Substitutions in a minibinder against a Xanthomonadaceae transcriptional regulator

The target was a helix-turn-helix transcriptional regulator from Xanthomonadaceae. The site lay in the C-terminal part of its sequence, where loops and strands presented a mixture of nonpolar and charged side chains. Nothing was measured experimentally, and all structures and binding effects are computed predictions.

Target sequence: METIGQRVRAEREARGDSRAKLATAAGISATALSDLELGYSQSSLSLHRIAAALGVRTTWLETGKGPKTQTAQPEGEWKDVIGYVQDVGAGAGTEAQEYAETHALKFKATSLRRKGLLNNRLAVYYAKGDSMEPRIRTGDAILFDQDDTTPVHNGIYVVRWRGEEYVKRAKVVEDLVLFESDNPFGDHTWGRPKRMDSAREPIEVIGRVRWIGSWED

Starting minibinder: RSRRWTPAELQAQRAYMRLRDAGDVPPETLSVRISTDAAGDERLELDLRQTDLRTGETRRLTIVAIVRR

Folding the sequences together gives this model.
Amino acid sequence: METIGQRVRAEREARGDSRAKLATAAGISATALSDLELGYSQSSLSLHRIAAALGVRTTWLETGKGPKTQTAQPEGEWKDVIGYVQDVGAGAGTEAQEYAETHALKFKATSLRRKGLLNNRLAVYYAKGDSMEPRIRTGDAILFDQDDTTPVHNGIYVVRWRGEEYVKRAKVVEDLVLFESDNPFGDHTWGRPKRMDSAREPIEVIGRVRWIGSWED
Amino acid sequence: RSRRWTPAELQAQRAYMRLRDAGDVPPETLSVRISTDAAGDERLELDLRQTDLRTGETRRLTIVAIVRR
Repeated sequence: METIGQRVRAEREARGDSRAKLATAAGISATALSDLELGYSQSSLSLHRIAAALGVRTTWLETGKGPKTQTAQPEGEWKDVIGYVQDVGAGAGTEAQEYAETHALKFKATSLRRKGLLNNRLAVYYAKGDSMEPRIRTGDAILFDQDDTTPVHNGIYVVRWRGEEYVKRAKVVEDLVLFESDNPFGDHTWGRPKRMDSAREPIEVIGRVRWIGSWED
Repeated sequence: RSRRWTPAELQAQRAYMRLRDAGDVPPETLSVRISTDAAGDERLELDLRQTDLRTGETRRLTIVAIVRR
């Protein structure tokens, strides 16, 4: 089974580069690179720089798994993101999946890449209620990133509480995470912030809201 | 479905967010009162409760927003 250093060496030699040349391109010492290639080191804090200098994916260099490079195929101009409507019944079967496929929204791939979202598991919900007004209005499309589930302070998240999905803002105080509404005038159910770690009624973080689309009438 | 927010509601919500961000303990809404004073100005009172997470002690706060025409 290949080590990280063996993959680094194989790719460097395939490119015809000396260790000194790669070390310079990656911004590390020649000794650090030699230690990694020869197996005296099993990791590198600069692995992403080494991967960039070799033209390979960092995750492939680290693990040996997945594609070595981004695909050679041209990136599509648009990415489809599946939208879920709030009026779709609780049917867990085929109906929910079929409906979602007919309501996909398209986002420019370059815009998603600029935000670091292109390769993430994105989805769209349509907001209901007024709890996040004035920022999010009922019927607004909410794009959320399901790969981003560790709350940061003031981040907005799609969460699941008691089997239902909500859009709420995180408050993070030391180790305590609370979710709360932006609208202090709204629904009494969320009029009081709720703890993520509640033993009786825990909150599951589904994903971070990264984009909001709203129609003006 | 959404109704348009009044200027007093917007001012109160902004103040609420600042209060919420400034402290360790997020406030809870107790009540909202909206009125028009004799001059025709919109007045909004937002009553809040904060609970100190370390001591369990609570205190009450009121945000007052007054919007002149």

Residues numbered up to 69 below belong to the binder, and higher numbers to the target. In the starting model, the binder met the target through an N-terminal loop, a helix, two strands and adjoining loops. Each step was made from the best design so far and compared with it.

The first step, T29→V, left predicted binding essentially unchanged and was not kept. This first-strand threonine had hydrogen-bonded to the backbone of target P184. Valine, similar in shape but without a hydroxyl, made a nonpolar contact with P184 and a backbone hydrogen bond with G191, while binder S2 gained contact with target R137. These gains may have offset the lost bond.

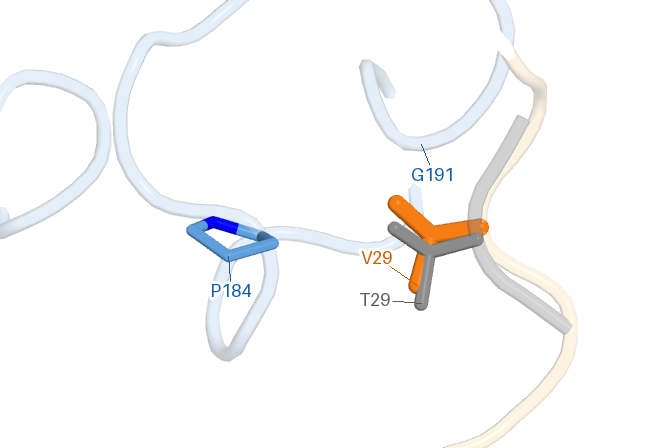
T29→V near target P184 and G191, with the old side chain in gray, the new one in orange and target residues in blue. Throughout, dashed lines are the polar contacts of just the one model drawn; the text follows the consensus of the predictions, so the two can differ.

The combination S2→L + E9→F + Q13→V + L46→I reduced predicted binding and was discarded. S2 had been peripheral, but helix residues E9 and Q13 and strand residue L46 had together covered target P134, P184 and F185. Valine cannot reproduce the hydrogen bond from Q13 to the backbone of target D182, which is one possible cause. The variant could not be placed reliably, however, and no substitution was isolated.

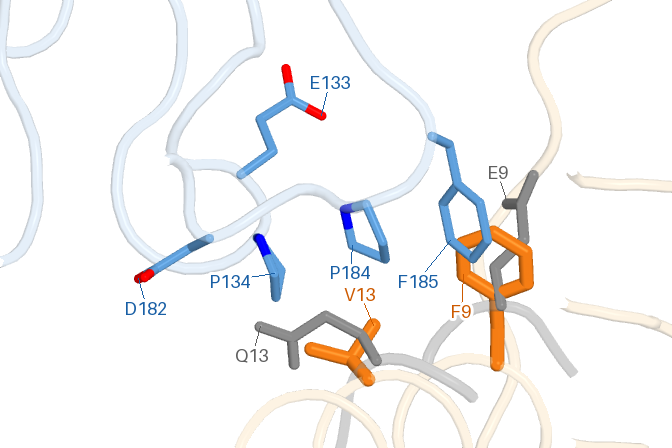
Q13→V and E9→F, laid onto the earlier pose, with target P134, D182, P184 and F185.

D24→P improved predicted binding and was carried forward. This residue, in the loop after the helix, only grazed target K171 and V173 both before and after, so contacts did not explain the gain. Proline may have stiffened the loop in a useful shape or removed a charge poorly suited to the nearby valine.

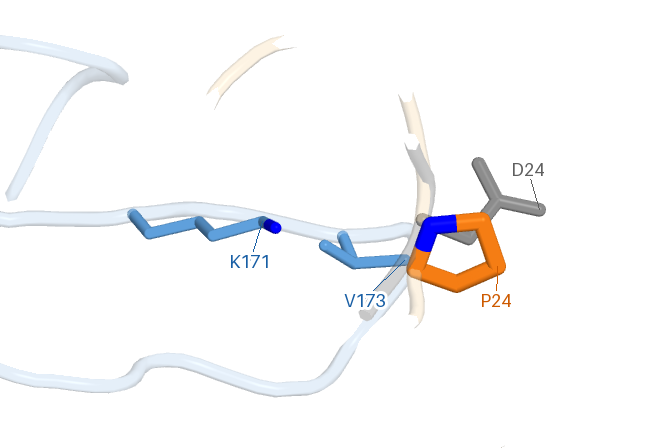
D24→P beside target K171 and V173.

R1→N + Y16→F was strongly disfavored by the calculation and was rejected. The terminal R1 had made no lasting contact, whereas Y16 in the helix had rested against target P184. Phenylalanine keeps the ring but loses the hydroxyl, which may have mattered, although the paired change and an uncertain bound position left the cause open.

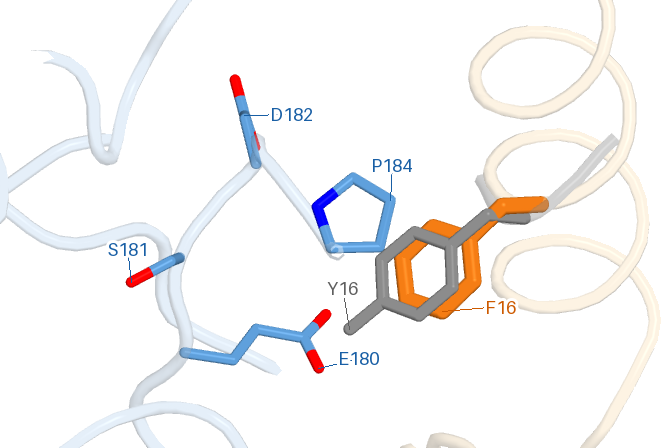
Y16→F with target E180, S181, D182 and P184.

D21→Y was predicted to diminish binding and was dropped. The helix aspartate had lain just within reach of target H153 and N154, and the variant gave no dependable pose. A small hydrogen-bond acceptor probably suited these polar neighbors better than a bulky ring.

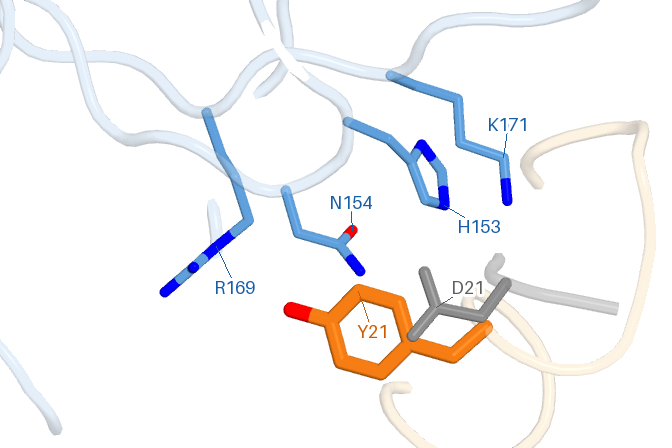
D21→Y with target H153, N154, R169 and K171.

With W5→K the modelled interface deteriorated sharply, so tryptophan stayed. From the N-terminal loop, W5 had hydrogen-bonded to target E133 and lain against E133, P134, N183 and F185. The lysine variant had no well-defined placement. Although its charge could complement E133, a flexible chain presumably could not replace the broad indole surface.

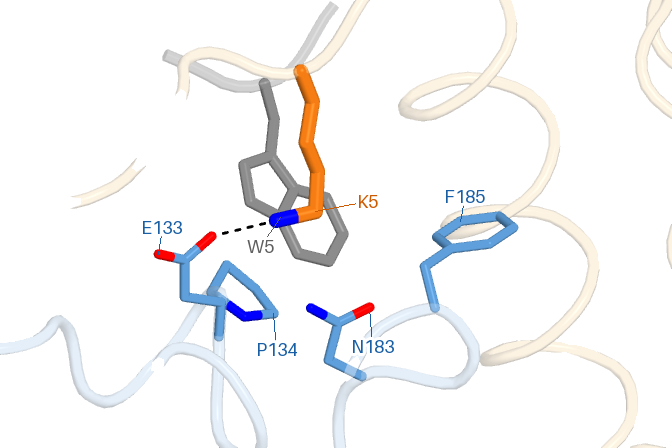
W5→K with target E133, P134, N183 and F185.

L46→V greatly reduced predicted binding and was set aside. Leucine had reached from the second strand to target P184 and F185. Valine is also nonpolar, but it is shorter and may have left a gap there, though the variant's pose was too uncertain to show this.

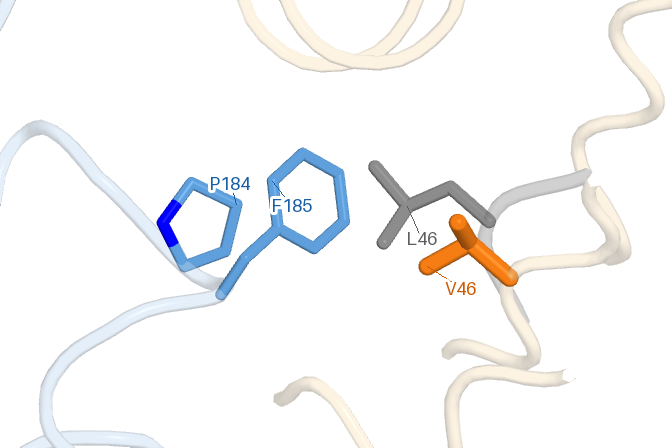
L46→V beside target P184 and F185.

A12→Y was far inferior by the score, and alanine was retained. This helix position had only brushed target F185, and with tyrosine the binder could not be positioned confidently. The large ring probably crowded the side chains already gathered around F185, since a light contact need not mean spare room.

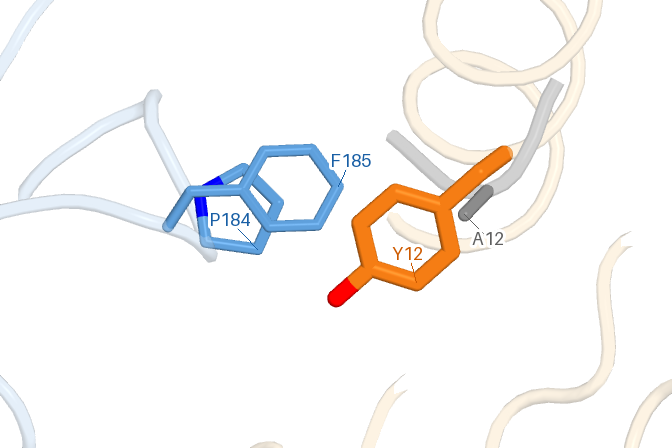
A12→Y near target P184 and F185.

P26→F was predicted to boost binding substantially and joined P24 in the best design so far. Proline in the first strand had touched target L178 and P193, whereas phenylalanine lay against R192 and P193. The ring may have offered more nonpolar surface, or removing proline may have freed the strand to settle better.

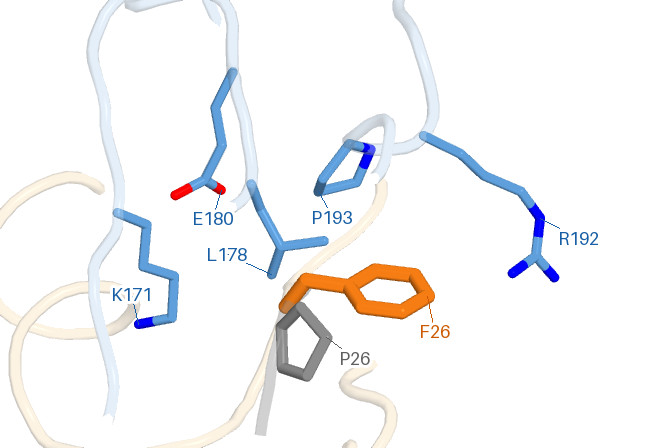
P26→F with target L178, E180, R192 and P193.

R18→A made no appreciable difference to predicted binding and was not adopted. Neither side chain at this helix position engaged the target. Binder F26 lost its contact with target R192 at no evident cost, suggesting that this contact was not the main source of the preceding gain.

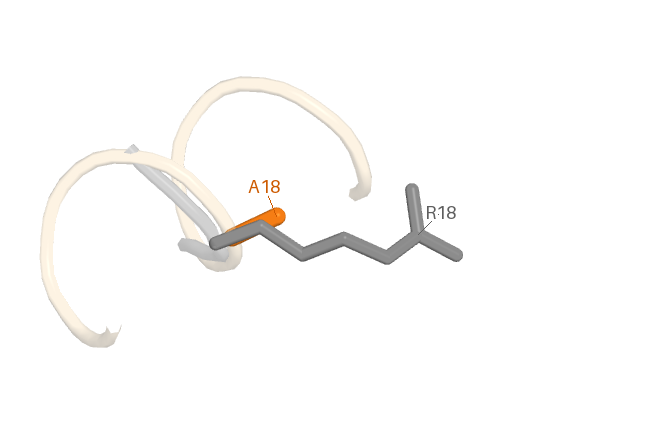
R18→A, with no target residue close enough to draw.

After E9→A + P24→L, predicted binding was about the same, and neither substitution was kept. Alanine preserved the helix contact with target F185, which suggests that the glutamate's charge was dispensable. Leucine reached from the loop to the nonpolar target residues V173 and L176, but the pair brought no net benefit, perhaps because proline's rigidity was lost.

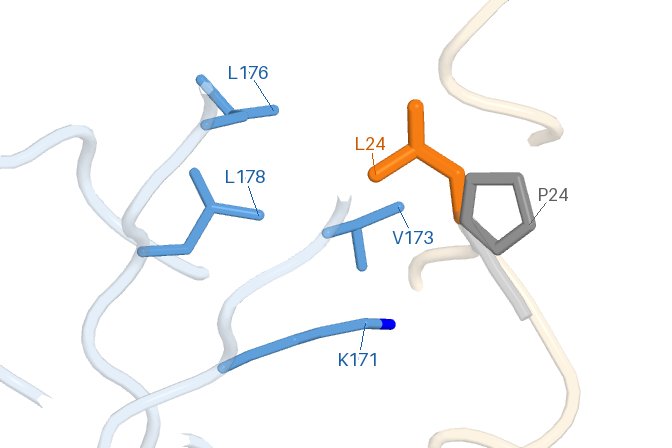
P24→L with target K171, V173, L176 and L178.

I66→T was neutral in the calculation and was not retained. Both residues at this third-strand position stayed clear of the target, consistent with the tolerance of a more polar side chain.

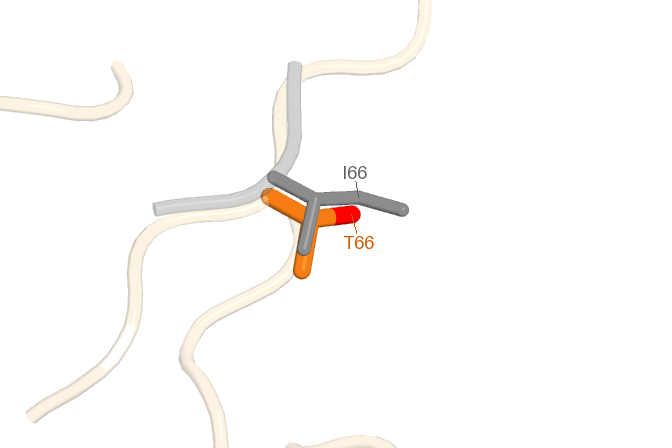
I66→T, with no target residue within drawing range.

The modelled interface improved with F26→A + P27→L + T29→P + T58→S, and all four were carried forward. In the first strand, alanine gave up the ring's contacts with target R192 and P193, while L27 came marginally within reach of E180 and P193. P29 replaced the hydrogen bond to target P184 with a nonpolar contact, and position 58 in the third strand remained off the interface. The contacts did not readily explain the gain, though relocating a proline may have reshaped the strand. In this setting, position 26 did not need an aromatic ring.

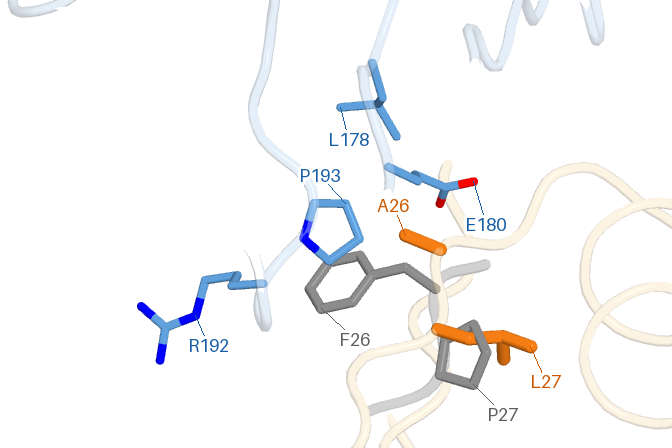
F26→A and P27→L with target L178, E180, R192 and P193.

R4→P + V67→A was favored by the calculation and became the best design so far. Neither the loop position nor the third-strand position held a target contact before or after, and binder S2 lost its contact with target R137. Proline may have steadied the loop next to W5, but the contacts gave no explanation and the substitutions were not separated.

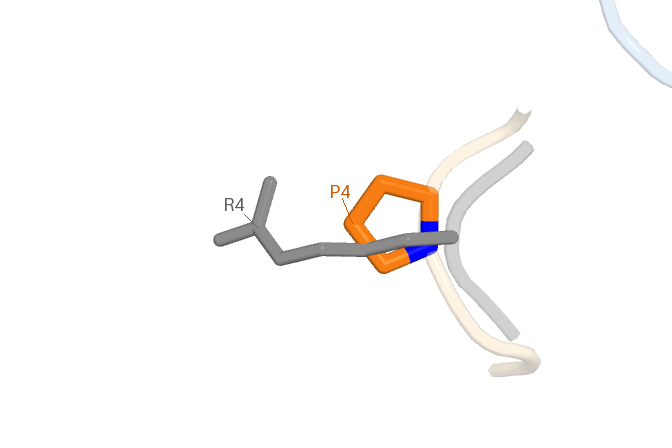
R4→P, with no target residue near enough to show.

L46→P severely reduced predicted binding and was rejected. Proline kept the contact with target F185 but lost P184. Binder Y16 gained a hydrogen bond to the backbone of target S181, and binder A26 met P193, without making up the loss. As with valine, shorter reach was a plausible cause, and proline may also have disturbed the second strand.

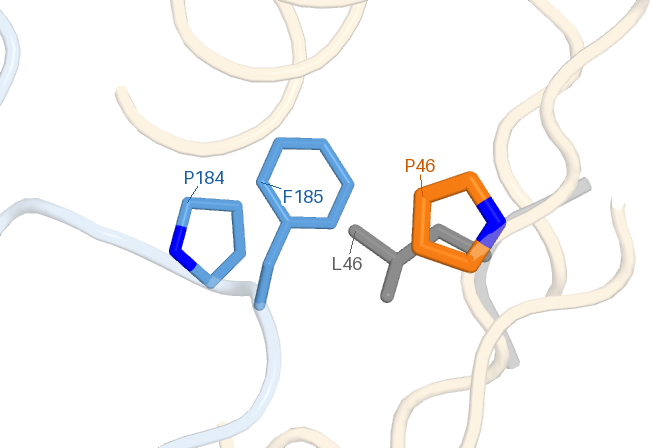
L46→P beside target P184 and F185.

D47→T left predicted binding effectively unchanged and was not taken up. Although next to L46, this position had no persistent target contact with either residue, as fits the alternating direction of side chains along a strand. Binder R1 lost a hydrogen bond to target S214 without apparent penalty.

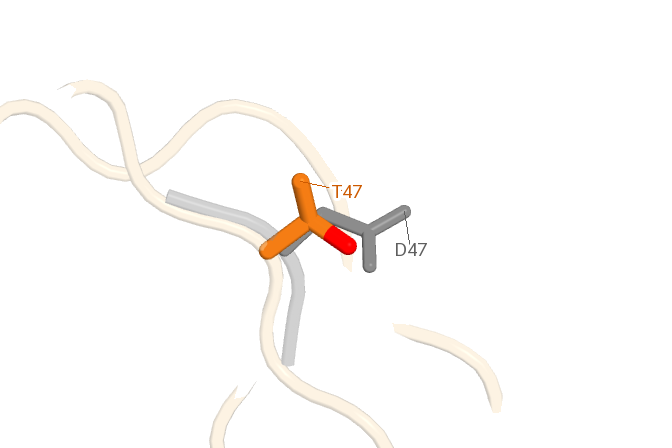
D47→T, with no target residue close enough to appear.

R1→V + Q13→Y + P24→L + P29→A was predicted to diminish binding greatly and was discarded. V1 lost the arginine's contacts with target R137 and S214, while L24 and A29 still met V173 and P184, respectively. Tyrosine added contact with target F185 but lost glutamine's hydrogen bond to the D182 backbone. Elsewhere on the helix, L10 left target P134, M17 left R169 and D182, and A12 met F185. This pattern suggests that the larger ring displaced the helix, although Q13→Y was not tested alone.

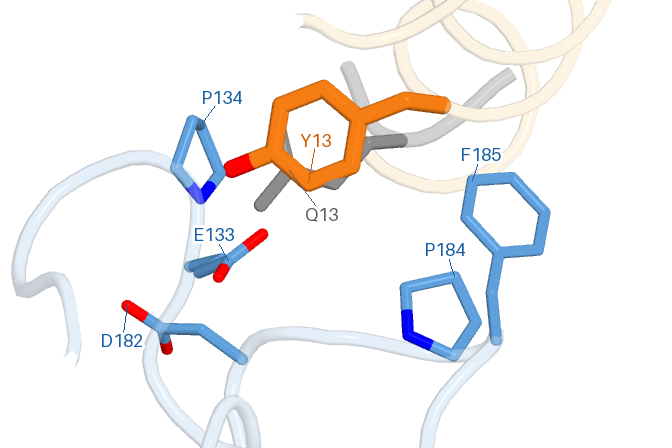
Q13→Y with target P134, D182, P184 and F185.

R1→Q + L27→I was about equal by the score and was not kept. Glutamine gave up the contacts with target R137 and S214 and merely skimmed T138, while position 27 remained at the margin near P193. The terminal arginine's contacts may have been worth little, given the like charge on R137.

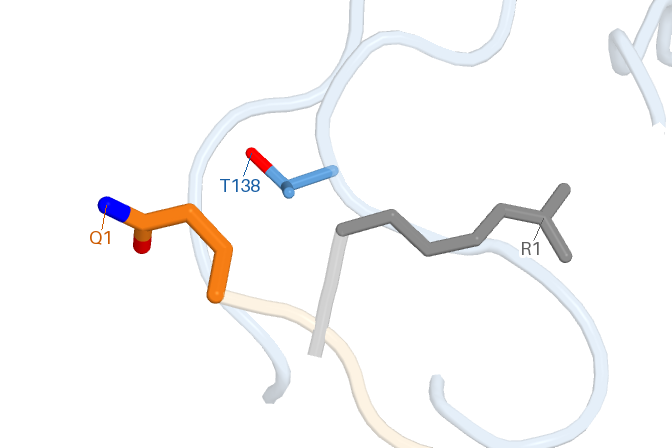
R1→Q near target T138, with the old binder laid onto the new pose.

The best design overall therefore carried R4→P + D24→P + P26→A + P27→L + T29→P + T58→S + V67→A. Its predicted binding was greatly improved over the start, and its interface was modelled with confidence.

Final minibinder: RSRPWTPAELQAQRAYMRLRDAGPVALEPLSVRISTDAAGDERLELDLRQTDLRTGESRRLTIVAIARR

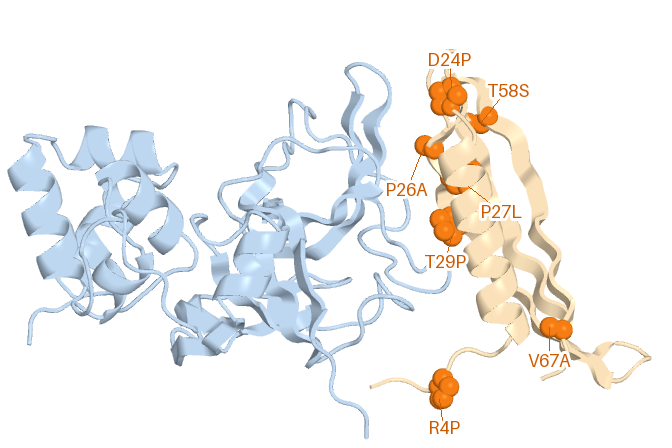
The final complex, with the target in pale blue, the binder in pale orange and side chains that differ from the start as orange spheres.

Taken together, the predictions favored a binder that closely enclosed target P134, P184 and F185. The clearest preferences were for a large, hydrogen-bonding aromatic at W5, a nonpolar side chain with leucine's reach at L46, and a small residue at A12. Binder Q13 and Y16 covered the same patch, the glutamine also bonding to the target backbone, though both were changed only in combinations. Beside this patch, the small acidic D21 hydrogen-bonded to target H153 and N154 in the final model. Binder R20 formed salt bridges with target E180 and D182, and binder E28 with R192, but neither was varied.

Around these contacts, the calculations favored proline at binder position 24 and its replacement at 26, with prolines at 4 and 29 supported only as parts of combinations. They argued against lysine at 5, tyrosine at 12 or 21, and valine or proline at 46, and less directly against giving up the hydrogen bond made by Q13.